User: The target is glutamate 5-kinase from Pseudomonas, possibly just one domain of it, and the binder is a nanobody.

Target sequence: MGMRDDIQSELAEAFDDDLADAVSQVTGSYTGPGVFDPLTETTTAETIVYTGRGVISGFKVERIDGANIKSGDARCVILSNEISAVPDVGHRFSADGTNYTVHSVSPDPAGATYQLHLRRA

Starting nanobody: DVQLVESGGGSVQAGGSLRLSCAASGKISSFNSFGWFRQAPGKEREGVAAGLTAYGLDYYADSVKGRFTVSLDNAENTVYLQMNSLKPEDTALYYCAADSRYTLSLRKLEKADYWGQGTQVTVSS

In silico complex, binder last:
């Protein structure tokens, strides 16, 4: 079945053309698991960074309730085949020079995209 | 089989708002994209906006960007066009279209699988 690939191909075409002026370079990061060194008895964790492109948009004013969706929140759609890590709640996220935290990630049964709810940091 | 029925058209003064609805008589999930088109008297039909039934992605013609918004309600099998800050040049017969392809291209949607019969929008100055 090629459904995921077909969706990703059509969306990539849209990102390149119809949506090009809404596409931004994005950077996500999180602290990785620590690595314990038994010789020094220390744990060193590294920051894991991933980059890609995504379509950024705001929420409609009528959807902003100050609790679940706050003023300044954004949505971001990223193709899952275009980034090297899986975005998750709590990751730091940067787009268009604005810093966010990933507030939630919406399900995509086809696995074609990550659909992020971003909150300003 | 699917039928699309537009409603919500009418007359409004410039600067006003209208919300068009496009109700589907089948499951809207059998479509993967939708579009809104309009045709003013003496002109060719032009694309206004497009959306996917998933992913929250949409596209707007330059003439309406920032003023019009598309949305979808799967529970009601209905596609919407919210039209704000209406201008007299928005006067037209508005059609909705739905297609099985995943496309935001208004040119591709001009050949969509299903079309409604249209609802009239008239904006007076």
């Amino acid at each position: 079945m090629g459904m995921r690939d077909d969706i990703q191909s059509e969306l990539a075409e849209a990102f390149d053309d119809d949506l090009a002026d809404a596409v931004s370079q994005v950077t996500g990061s999180y602290t990785g698991p620590g690595v314990f060194d038994p010789l020094t008895e220390t744990t060193t964790a590294e920051t894991i960074v991933y980059t890609g492109r995504g379509v950024i948009s705001g929420f409609k004013v009528e959807r902003i309730d100050g609790a679940n969706i706050k003023s300044g929140d954004a949505r971001c759609v990223i193709l899952s085949n275009e980034i090297s890590a899986v975005p998750d709640v709590g990751h730091r996220f940067s787009a268009d020079g604005t810093n966010y935290t990933v507030h939630s990630v919406s399900p995509d049964p086809a696995g074609a995209t990550y659909q992020l709810h971003l909150r300003r940091a | 089989d699917v039928q699309l029925v537009e409603s919500g058209g009418g007359s409004v003064q410039a600067g006003g708002s209208l919300r068009l609805s496009c109700a589907a008589s089948g499951k809207i999930s059998s479509f993967n994209s939708f579009g809104w088109f309009r045709q003013a008297p003496g002109k060719e039909r032009e694309g206004v906006a497009a959306g996917l039934t998933a992913y929250g992605l949409d596209y707007y013609a330059d003439s309406v960007k920032g003023r019009f918004t598309v949305s979808l309600d799967n529970a009601e099998n209905t596609v919407y066009l919210q039209m704000n800050s209406l201008k007299p040049e928005d006067t037209a017969l508005y059609y909705c279209a739905a297609d099985s392809r995943y496309t935001l291209s208004l040119r591709k949607l001009e050949k969509a699988d299903y079309w409604g019969q249209g609802t009239q929008v008239t904006v007076s100055s």

What does the site look like?

Expert: It combines a helical stretch of the target, including I7, E10, L11, E13 and A14, with strands carrying V55, R75, V77, T113 and Q115. Loops add D18, L19 and D108, so hydrophobic side chains lie among acidic ones. Numbering is sequential along each chain and follows no antibody scheme. Every structure and binding effect here is a model's prediction, untested by any assay.

User: Call the best design so far the incumbent, and build each variant on it. What does Y55H do in the binder's CDR2?

Expert: Y55 rests against the target's I7, L11, D108 and T113. The variant comes out behind in the prediction, so tyrosine stays. The model cannot place the histidine version reliably, but a smaller, more polar ring would probably cover I7 and L11 less well.

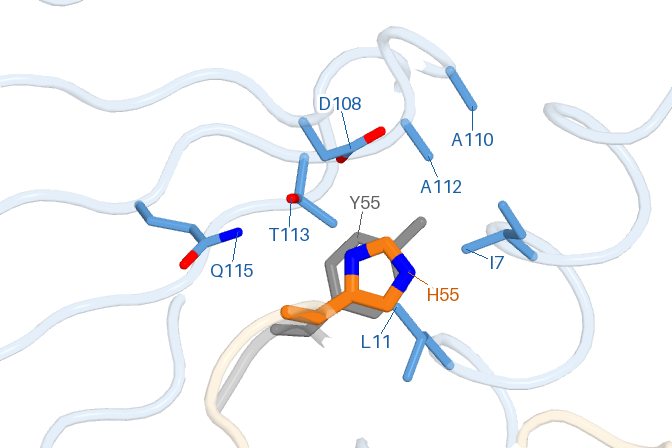
Y55H near the target's I7, L11, D108 and T113, with the old side chain gray, the new one orange and target residues blue. Dashes in these pictures mark polar contacts in a single prediction; only those that persist from model to model count as bonds in the text.

User: What about S105D in CDR3?

Expert: S105 only grazes the target's D18. The ranking is essentially unchanged, and the incumbent keeps serine. The aspartate brings a negative charge close to that of D18, yet shows no clear cost, perhaps because water screens the repulsion at the rim of the interface.

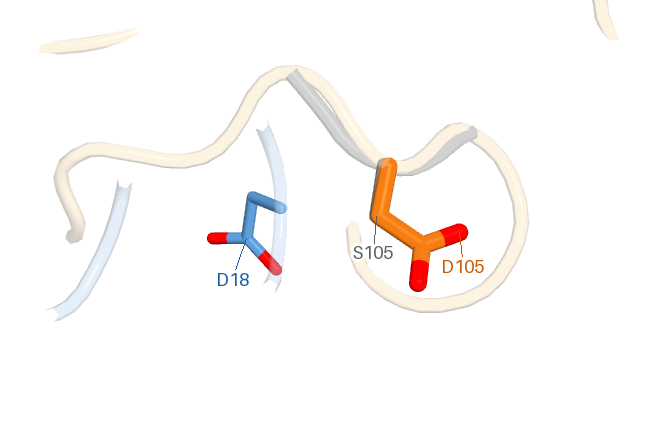
S105D beside the target's D18, with the old binder overlaid on the new pose.

User: And L104Y, next door?

Expert: The binder's L104 leans on the target's L19, one leucine against another. Tyrosine gives a predicted loss and is dropped. No dependable pose emerges, though a broad, rigid ring may fit poorly where a branched aliphatic chain sits.

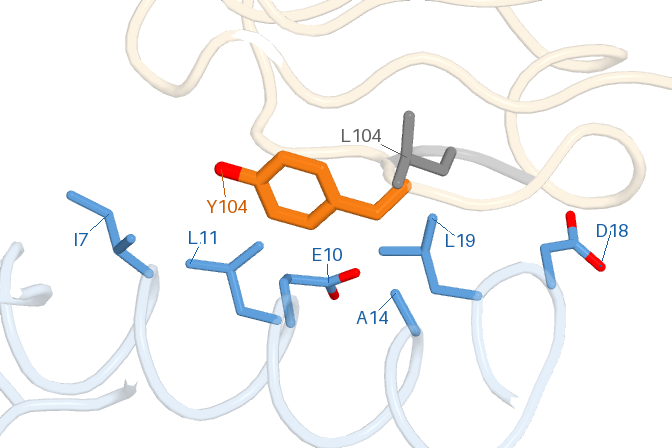
L104Y among the target's L11, A14, D18 and L19.

User: How does L104R fare?

Expert: It replaces the same leucine that meets the target's L19. This variant ranks far lower, with no settled binding position. Acidic residues nearby might seem to invite arginine, but the immediate partner is nonpolar, and holding a charge against it is likely costly.

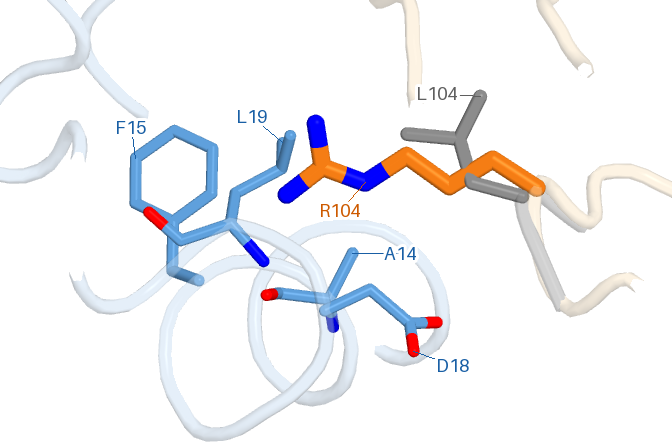
L104R overlaid on the earlier pose, near the target's A14, F15, D18 and L19.

User: What if D58I, Y59T, T103A and L104Y come together?

Expert: In CDR2, D58 brushes the target's L19 and Y59 lies against D18. In CDR3, T103 skims the target's E10 and L104 contacts L19. The combination comes out behind in the prediction, and its pose is uncertain. L104Y alone gives a similar loss and could account for it, but the effects of the other edits cannot be separated.

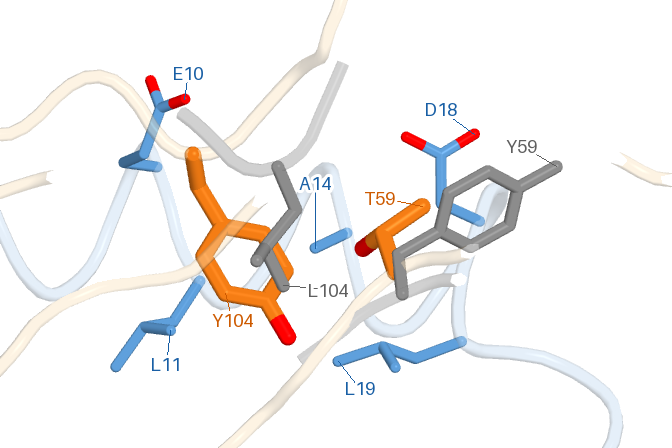
L104Y and Y59T with the target's E10, L11, A14, D18 and L19.

User: What happens with L104N?

Expert: Again the edit removes the leucine facing the target's L19. The result is a large predicted loss, without a trustworthy pose. Asparagine is close to leucine in size but polar, so size alone seems insufficient. Taken with tyrosine and arginine, it suggests that this spot wants both nonpolar chemistry and a leucine-like shape. L104 stays.

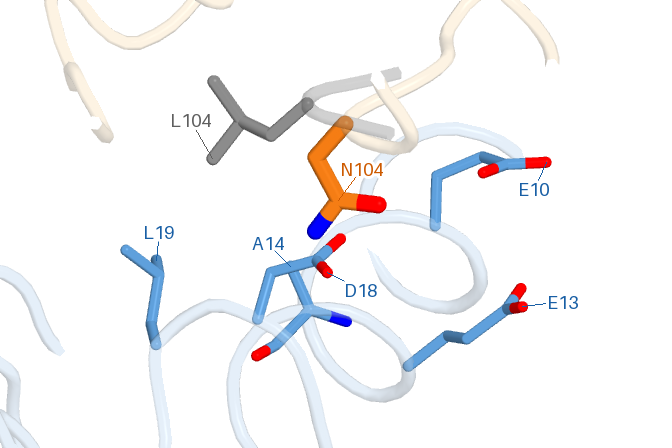
L104N overlaid on the earlier pose, near the target's A14, D18 and L19.

User: Back in CDR2, what about Y55T?

Expert: This takes away the ring that spans the target's I7, L11, D108 and T113. The variant falls far behind in the prediction, and its placement is unresolved. Threonine is probably too short to bridge that surface. Histidine, which at least retains a ring, loses less, in keeping with a need for broad coverage.

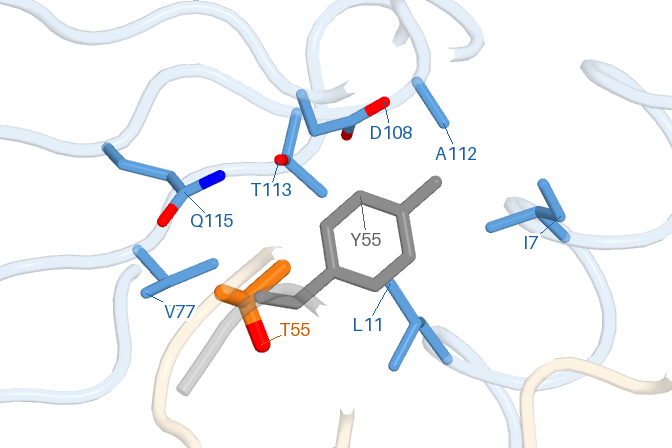
Y55T with the target's I7, L11, D108 and T113.

User: And L57R?

Expert: The binder's L57 nestles among the target's L19, V55 and V77. With arginine it ranks far lower, so the starting design remains the incumbent. There is no reliable structure to inspect, but these partners are all hydrophobic and offer nothing to compensate a charge stripped of its water.

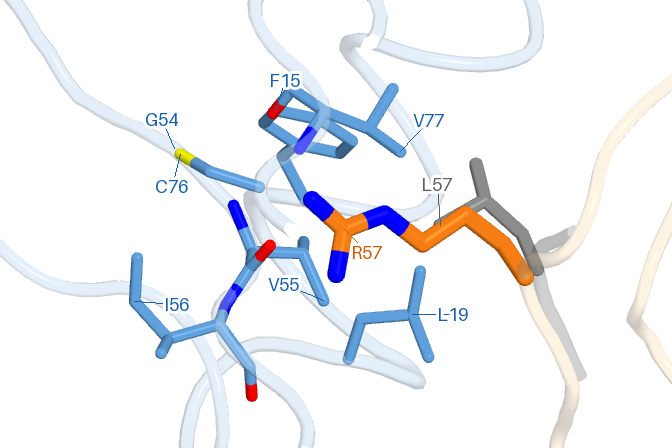
L57R overlaid on the earlier pose, near the target's F15, L19, V55 and V77.

User: What does G56P do?

Expert: The binder's G56 makes a backbone hydrogen bond to the target's R75. The edit brings a large predicted gain, and this variant becomes the incumbent. The hydrogen bond is gone, and the proline ring sits against the target's V77. Added nonpolar contact plausibly outweighs the lost bond. Proline also restricts the backbone, which may hold the neighbouring Y55 and L57 in a useful arrangement.

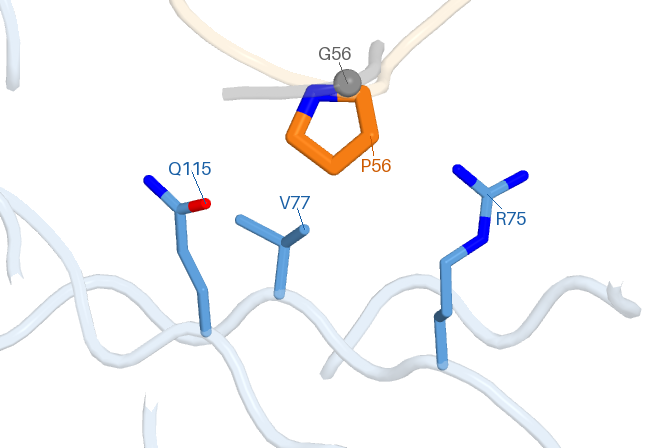
G56P beside the target's R75, V77 and Q115.

User: With P56 in place, how does D58I do by itself?

Expert: The binder's D58 has only a glancing contact with the target's L19. The variant is about level in the prediction and is not carried forward. Isoleucine stays just as marginal to L19, and although the binder's L104 picks up contact with the target's A14, no clear benefit follows. A hydrophobic side chain presumably adds little when it hardly reaches the target.

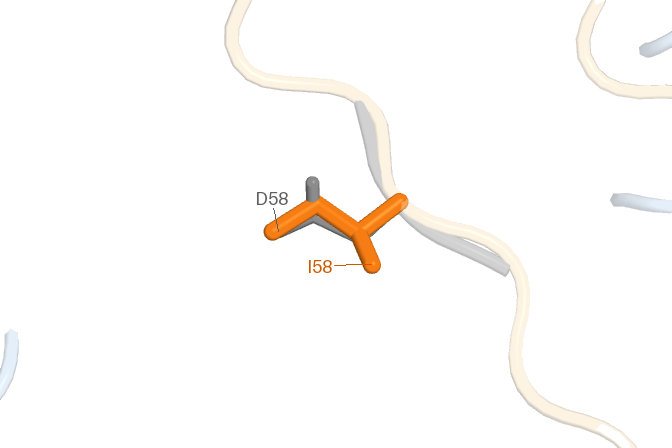
D58I, with no target residue near enough to be drawn.

User: What about Y102E in CDR3?

Expert: Y102 lies along the target's helix, against I7 and E10. Glutamate ranks far lower and is discarded. The model finds no convincing pose, but the edit would remove a ring from I7 and put a negative charge beside E10, both plausible penalties.

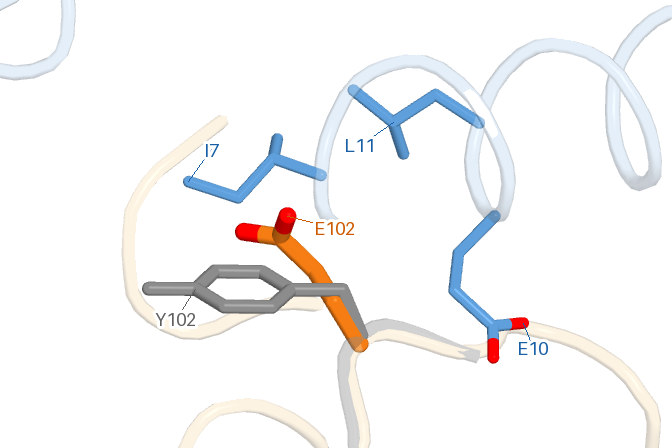
Y102E overlaid on the earlier pose, near the target's I7, E10 and L11.

User: And Y102H?

Expert: It replaces that same tyrosine on the target's I7 and E10. This variant comes out ahead in the prediction and takes over as the incumbent. Histidine preserves both contacts and adds hydrogen bonding to E10, through backbone as well as side chain. It likely suits this mixed surface because it offers a flat face to I7 and a donor to the acid, neither of which glutamate supplies.

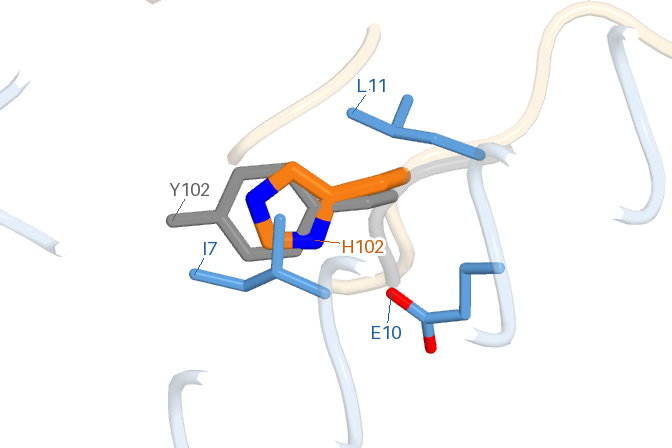
Y102H against the target's I7, E10 and L11.

User: How do F31I, A54T, Y59K and L106Y fare together?

Expert: F31 in CDR1 and L106 in CDR3 have no lasting contact with the target. In CDR2, A54 just reaches the target's Q115, and Y59 rests on D18. The set gives a predicted gain, and all its edits enter the incumbent. K59 keeps the contact with D18 and adds a salt bridge, while T54 remains marginal and I31 and Y106 still lack steady contacts. The charge pair is the most visible explanation, but no variant isolates it, so the gain belongs to the group.

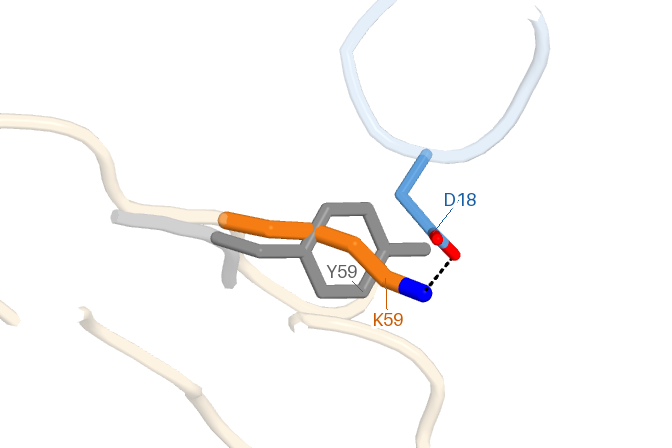
Y59K next to the target's D18.

User: What does Y55F change?

Expert: In the current incumbent, Y55 covers the target's I7, L11, D108 and T113 and also hydrogen bonds to D108. Phenylalanine ranks lower, so tyrosine is retained. The ring touches the same residues, but the hydrogen bond disappears with the hydroxyl. That points to a role for the hydroxyl itself. Alongside histidine and threonine, it suggests the position needs both a broad ring and a donor that reaches D108.

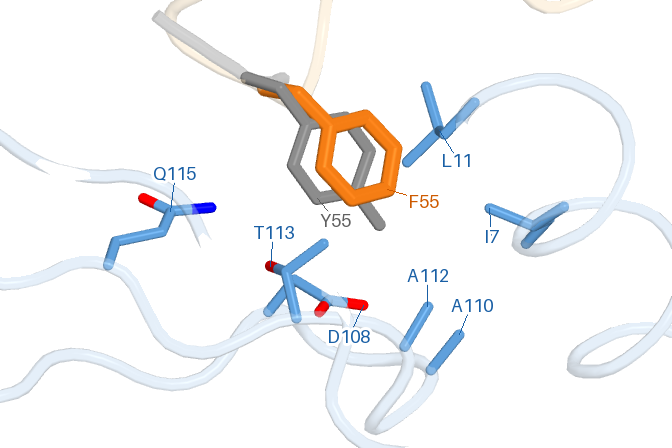
Y55F with the target's I7, L11, D108 and T113.

User: What about T54V, D58S, H102Y and L104T as a set?

Expert: The binder's T54 and D58 lightly touch the target's Q115 and L19, respectively. H102 contacts I7 and hydrogen bonds to E10, and L104 now lies against both D18 and L19. The prediction puts this variant far behind, with no clear pose, and the incumbent stands. Reversing the histidine edit and putting a small polar residue at 104 are both plausible causes, though their shares are unknown.

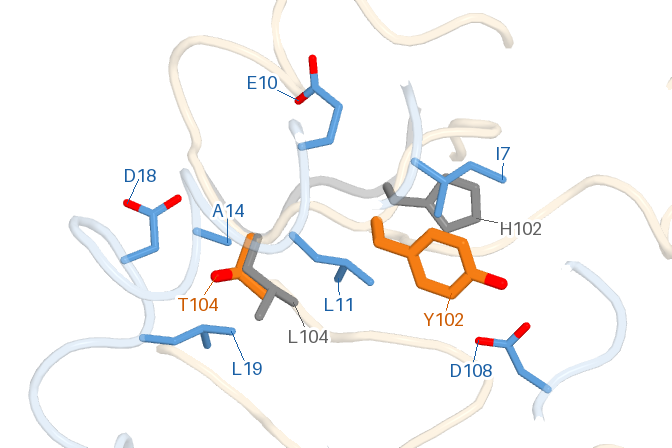
H102Y and L104T near the target's I7, E10, A14, D18 and L19.

User: And Y55H, P56D, L57T and R101N together?

Expert: The binder's Y55 covers the target's I7, L11 and T113 and bonds to D108. P56 meets V77, L57 sits among L19, V55 and V77, and R101 in CDR3 grazes E10. A large predicted loss follows, and none of the edits is kept. The binding position is undetermined. Making this whole stretch of CDR2 more polar probably undoes its hydrophobic fit, but no single edit can be assigned the loss.

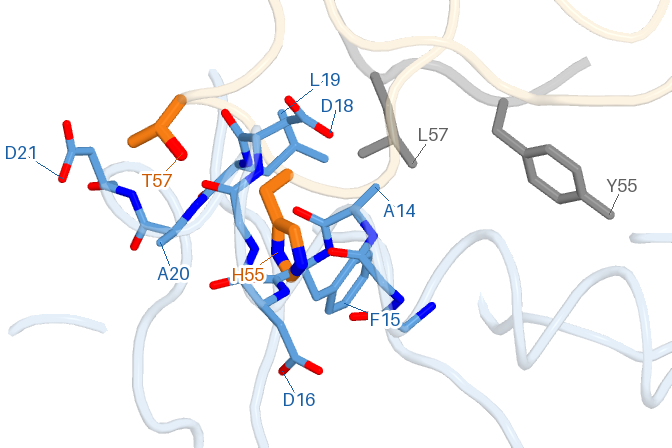
Y55H and L57T overlaid on the earlier pose, with target residues including F15, D18 and L19.

User: Which design is best overall?

Expert: The incumbent carrying F31I, A54T, G56P, Y59K, Y102H and L106Y. It ranks far higher than the start, and its interface is modelled with confidence.

Final nanobody: DVQLVESGGGSVQAGGSLRLSCAASGKISSINSFGWFRQAPGKEREGVAAGLTTYPLDKYADSVKGRFTVSLDNAENTVYLQMNSLKPEDTALYYCAADSRHTLSYRKLEKADYWGQGTQVTVSS

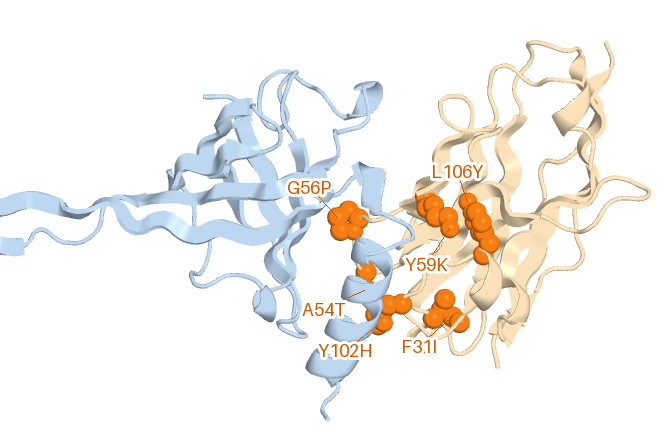
The final complex, with the target pale blue, the binder pale orange and side chains that differ from the start as orange spheres.

User: So what does this target want from a binder?

Expert: The predictions favor a hydrophobic centre with well-placed partners for the surrounding acids. In CDR2, that means tyrosine at 55 to cover the target's I7 and L11 and bond to D108, proline at 56 against V77, and leucine at 57 among L19, V55 and V77. In CDR3, they favor histidine at 102 against the target's I7 and E10, and leucine at 104 against D18 and L19.

The binder's K59 and K108 form modelled salt bridges with the target's D18 and E13, respectively, though neither is tested alone. The single edits at the peripheral binder positions 58 and 105 make little difference.

The predictions argue against shrinking Y55 or removing its hydroxyl, putting an acid at 102, or making 104 bulky or polar. Despite the site's acidity, they also disfavor arginine at 57 and 104, where the binder needs to meet the target's hydrophobic side chains.